# A minibinder against a bacterial pyridoxamine 5'-phosphate oxidase N-terminal domain-containing protein

The binder covers a surface with an exposed β-strand and a polar loop on one side, a partly hydrophobic sheet in the middle, and an aromatic-rich helix on the other side. This surface belongs to a bacterial pyridoxamine 5'-phosphate oxidase N-terminal domain-containing protein. All structures here are computed, and every change in binding is a prediction, not a measurement.

Target: MEVTNLGFDLARVNEIFNAKGGFISLATSDKEGETNIAPVGSVVFVDEQTLFMLRGPLKQTYKNLKENPNAVFMAVNPNLSNWLKFIFTGKFGASYGYRIYTRLREETEIDSNHIKMAFKRYGVFARLKGARVIESTLKKVLVFDILNVREIVF

Starting binder, 91 residues: HDDDEDLRLALLLFLAFGREALLLVLQFAAVAEELARNRGRRRVKNVSVEFFPNGKLKEVTVPISDNPKDSVRELIRKMLAAAADDDDDDD

The binder's first strand pairs with target T35 and I37, its helix 2 lies across target F23, S25, M74 and W83, and its helix 1 reaches target I87 and F88. Edits always refer to binder residues. Each trial is compared with the parent, the best design up to that point.

## Strand 1 and the neighbouring helices

Trial 1 combines N46→K and E50→R in strand 1, and is expected to hurt badly. No reliable complex emerges. In the parent, N46 hydrogen-bonds to target E34, while E50 bonds to the target's N36 and T61 and to its backbone from K59 to T61. Backbone NH groups suit a carboxylate, so a long, positive arginine is a plausible mismatch, though the lysine may contribute.

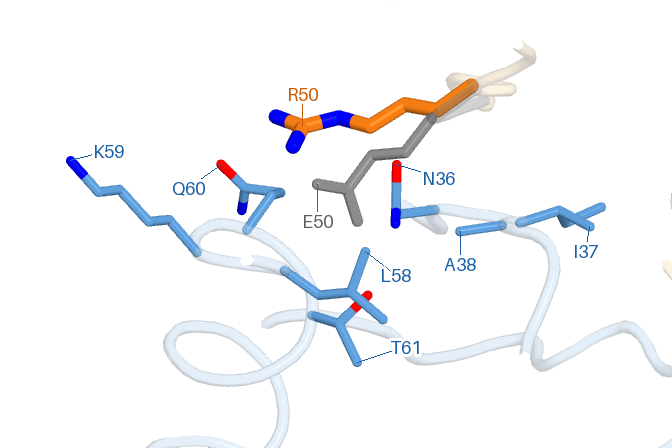
E50→R beside target N36 and L58 to T61, with the old side chain gray, the new one orange and target residues blue. The close-ups each come from a single predicted structure, whose polar contacts are dashed; a bond that most other predictions lack is treated as absent in the text.

Trial 2, K45→R with V47→Y, ranks worse. Position 45, just before the strand, only grazes the target with either side chain. V47 rests against target T35 and I37, whereas tyrosine keeps only T35, and binder L26 also loses target F92. The ring may fit this spot less well than the compact valine.

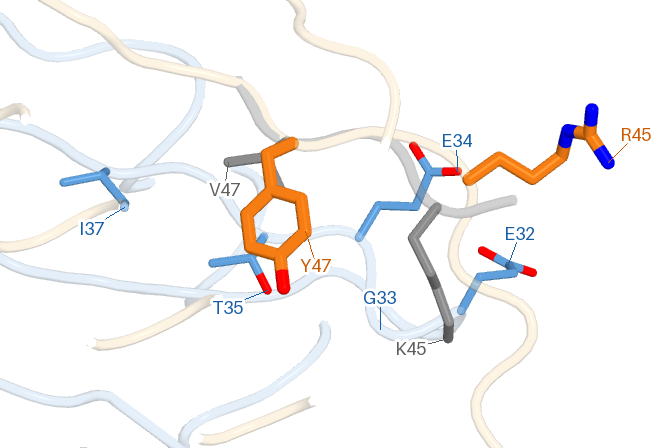
V47→Y and K45→R near target E32 to T35 and I37.

In trial 3, L24→F in helix 2 and V49→S in strand 1 are predicted to be strongly deleterious. The binder's placement becomes uncertain. L24 sits against target F23, A38 and P39, where a ring might be crowded. V49 has little target contact, but serine could weaken the binder's own strand or core.

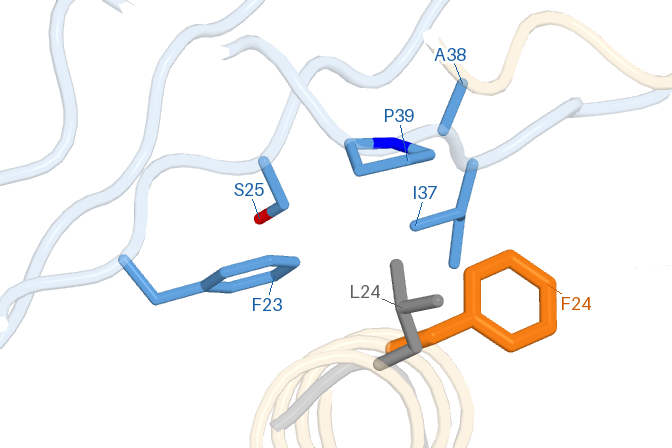
L24→F near target F23, A38 and P39, with the variant overlaid on the parent's pose.

F14→T in helix 1 and L22→N in helix 2, trial 4, are predicted to be neutral. Position 14 has no lasting target contact either way, and asparagine still meets target W83. Binder R19 gains a hydrogen bond to the backbone of target P78, and binder L23 reaches target V76, without net benefit. Neither edit is kept.

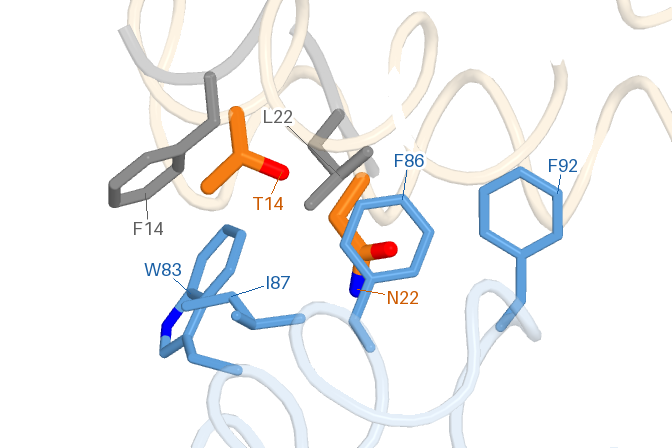
L22→N and F14→T with target W83, F86, I87 and F92.

Trial 5 brings V47→F and S48→D to strand 1 and ranks far worse. It yields no trustworthy binding mode. The parent's S48 pairs through its backbone with target T35 and I37 and hydrogen-bonds to target N36. Aspartate is a poor strand former, and position 47 again carries a ring, so either could disturb the pairing.

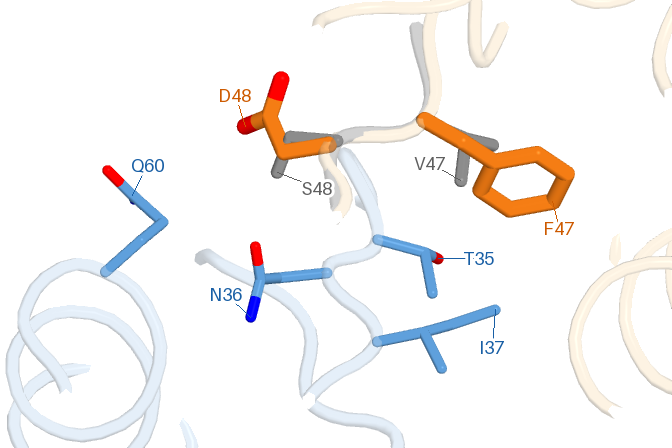
S48→D and V47→F against target T35, N36, I37 and Q60.

Trial 6 places E20→M and L24→M in helix 2, and is expected to hurt. Both positions keep target F23. M24 also retains target A38 and P39 and adds I37, and binder L23 gains target V76, while binder E59 loses target Q60. These contacts do not clearly explain the decline, though flexible methionines may cost more to order.

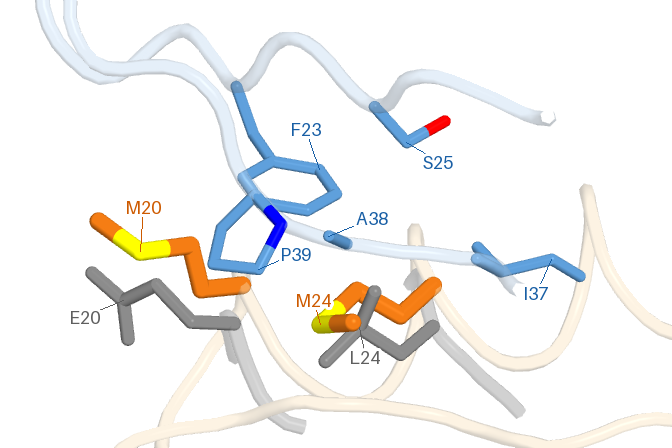
L24→M and E20→M near target F23, S25 and I37 to P39.

## Helix 2 over the sheet, and the polar loop

For trial 7, Q27→E in helix 2 with E50→R, the prediction is strongly deleterious. The complex cannot be modelled with confidence. Q27 hydrogen-bonds to target S25 and lies against I37 and M74, a greasy setting for a charge. Arginine at 50 is shared with trial 1, which makes it a suspect, but it is never tested alone.

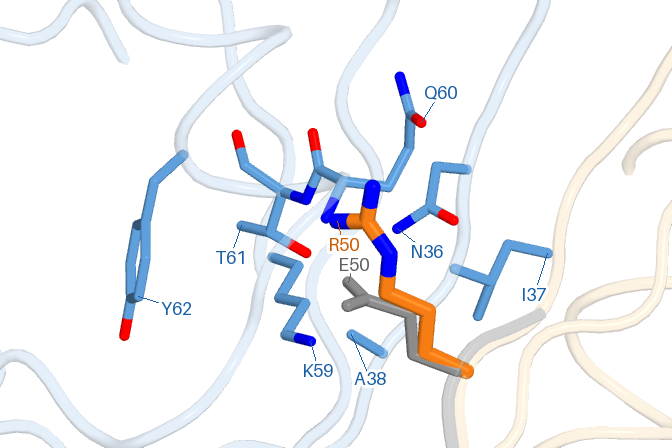
E50→R near target N36 and K59 to Y62, with the variant superposed on the parent's pose.

Trial 8, Q27→S with the loop edit G40→P, ranks level with the parent and is not carried forward. Serine preserves the hydrogen bond to target S25 but gives up glutamine's packing, including I37 and M74. Position 40 stays clear of the target. The polar bond may therefore matter more than bulk at 27.

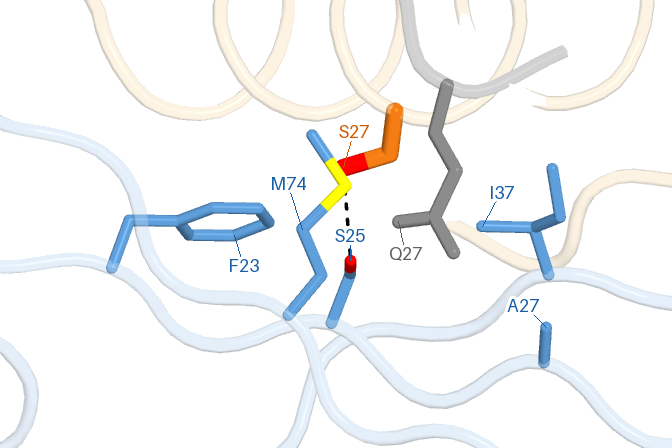
Q27→S among target F23, S25, I37 and M74.

Q27→L and E50→D make up trial 9, which ranks worse. Leucine keeps the packing but cannot hydrogen-bond to target S25. Aspartate holds target N36 and the backbone pairing with I37, yet no longer reaches L58 to T61, so the charge alone seems not to replace glutamate. Binder E59 gains a bond to target N36, but binder L57 loses target L58 and K59, and binder L26 loses target F92. Either edit could be responsible.

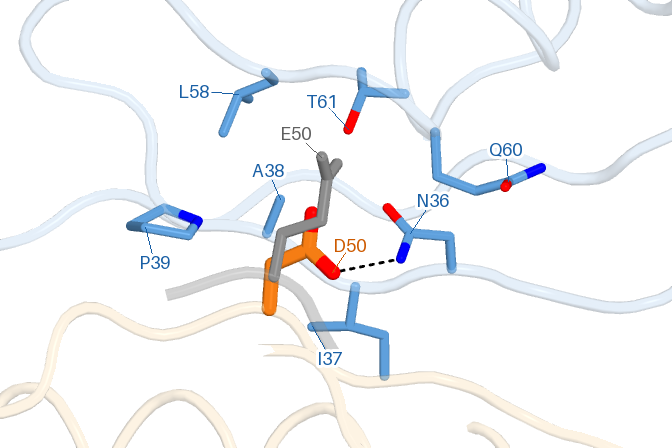
E50→D with target N36 to P39, L58, Q60 and T61.

Trial 10 tries L23→D and L26→F in helix 2, and is expected to make little difference. Both positions let go of target W83. D23 stays against target F23, while F26 keeps F92 and trades F86 for V76 and F154. The new aromatic contacts may offset the losses, and the parent stands.

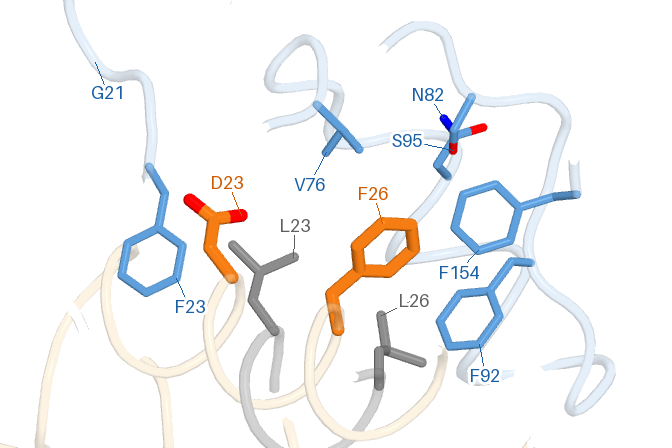
L26→F and L23→D near target F23, V76, F92 and F154.

Trial 11, L26→Q with Q27→N, is expected to help and becomes the parent. Q26 retains only target F92. The shorter N27 keeps the S25 hydrogen bond and the M74 contact, but leaves I37. Elsewhere, binder A10 now meets target W83 and binder R19 meets target P78. Since the edited residues themselves touch less, the benefit may come from the helices settling differently.

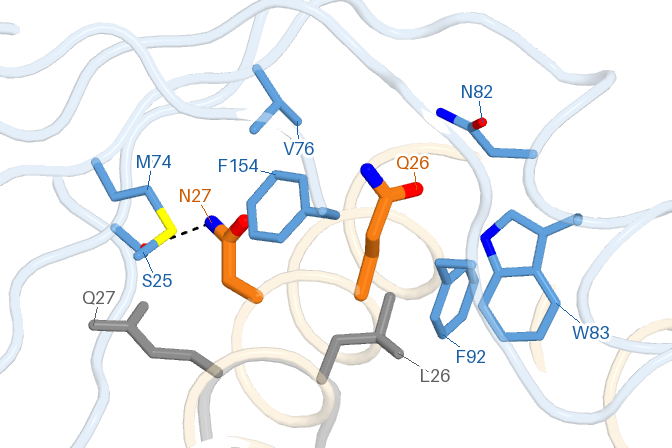
Q27→N and L26→Q with target S25, M74, W83 and F92.

## The aromatic helix and the flanking strands

In trial 12, N46→Y in strand 1 and K69→R in helix 3 are predicted to be beneficial, and both carry forward. Position 46 makes the same backbone hydrogen bond to target E34 before and after. R69 keeps lysine's contact with target F86, adds G90 and hydrogen-bonds to the backbone of I87. Arginine suits the free carbonyls at a helix end, a likely but unisolated source of the gain. Binder D6 also picks up target F86, and binder L23 target L80.

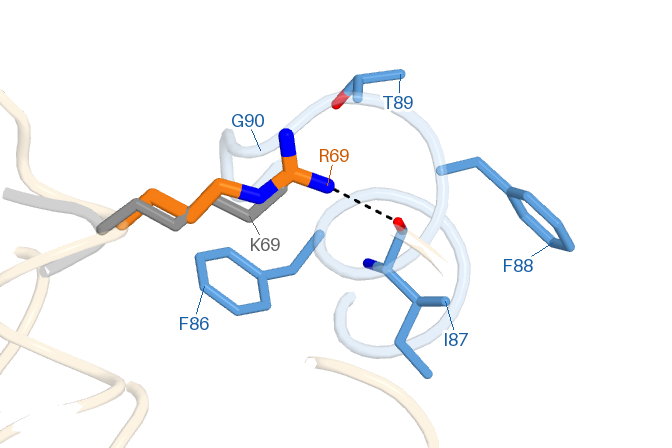
K69→R beside target F86 to G90.

L24→A with S48→K, trial 13, ranks far worse. No dependable pose is found. Alanine would shorten the side chain that touches target F23, and lysine puts a long, charged group where serine bonds to target T35 and N36. The two effects cannot be separated.

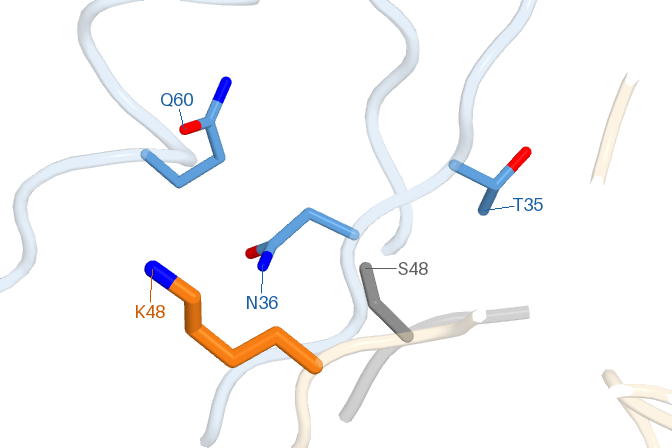
S48→K near target T35, N36 and Q60.

Trial 14 introduces D6→L in helix 1 and A30→I in helix 2. It ranks better and replaces the parent. L6 meets the same target F86 and I87 as aspartate did, but with a nonpolar side chain. I30 gives up a backbone hydrogen bond to target R99, keeps F154 and reaches M74, which binder V31 releases. Binder N27 gains target F23 as binder E20 loses it, and binder A29 and P68 close on target F86. Better hydrophobic matching at one or both sites is a reasonable inference.

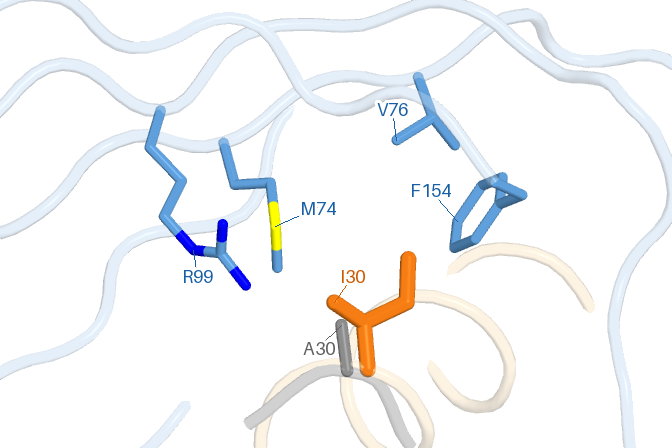
A30→I with target M74, V76, R99 and F154.

Trial 15, D3→A in helix 1 with E59→Q in strand 2, is predicted to be neutral and is set aside. Alanine keeps target F88 and adds I87, and glutamine rests on target Q60 as glutamate did. Neither negative charge appears essential.

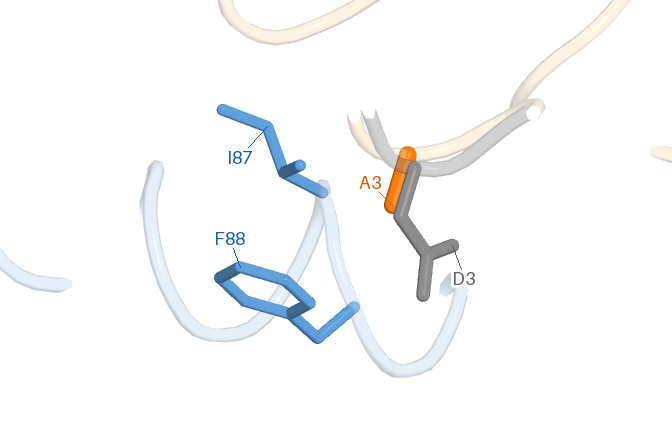
D3→A beside target I87 and F88.

D3→W and E50→H, in trial 16, are expected to hurt severely. The binder has no well-defined placement. Tryptophan could crowd target F88, and histidine lacks the reach and charge with which glutamate engages target K59 to T61. The other results at position 50 point toward the histidine, without proving it.

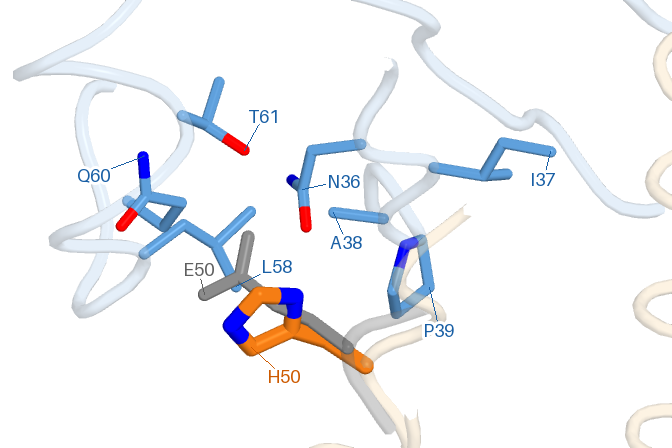
E50→H among target N36 to P39, L58, Q60 and T61.

## The resulting interface

The best design comes from trial 14 and carries D6→L, L26→Q, Q27→N, A30→I, N46→Y and K69→R. It ranks far better than the start, and its interface is predicted with confidence.

Final binder: HDDDELLRLALLLFLAFGREALLLVQNFAIVAEELARNRGRRRVKYVSVEFFPNGKLKEVTVPISDNPRDSVRELIRKMLAAAADDDDDDD

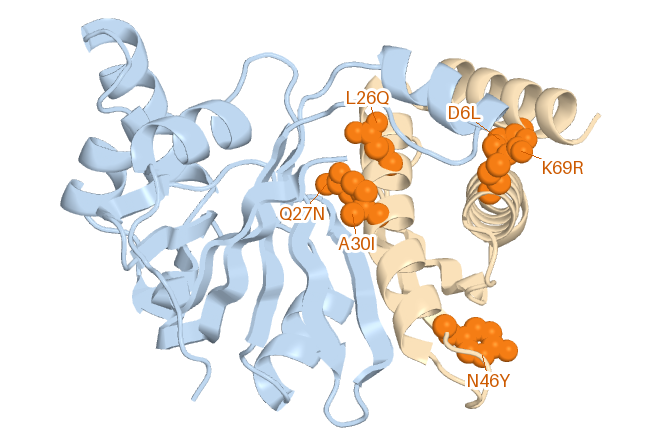
The final complex, with the target pale blue, the binder pale orange and side chains that differ from the start as orange spheres.

## What the target wants

Along the exposed strand, the predictions favor backbone pairing with target T35 and I37, a compact valine at binder 47, serine at 48, and glutamate at 50 reaching the target's K59 to T61 backbone. Over the sheet, they favor leucine at binder 24 against target F23, a small, uncharged hydrogen-bonding residue at 27 for target S25, and isoleucine at 30 against target M74 and F154. At the aromatic helix, they favor leucine at binder 6 on target F86 and I87, and arginine at 69 by the I87 backbone. Binder positions 22, 23 and 26 appear to tolerate polar residues.

The predictions argue against replacing binder E50 or L24, putting a ring at 47, or putting a charge at 48, since every such variant ranks worse. All edits come in pairs, so each single-position preference remains an inference.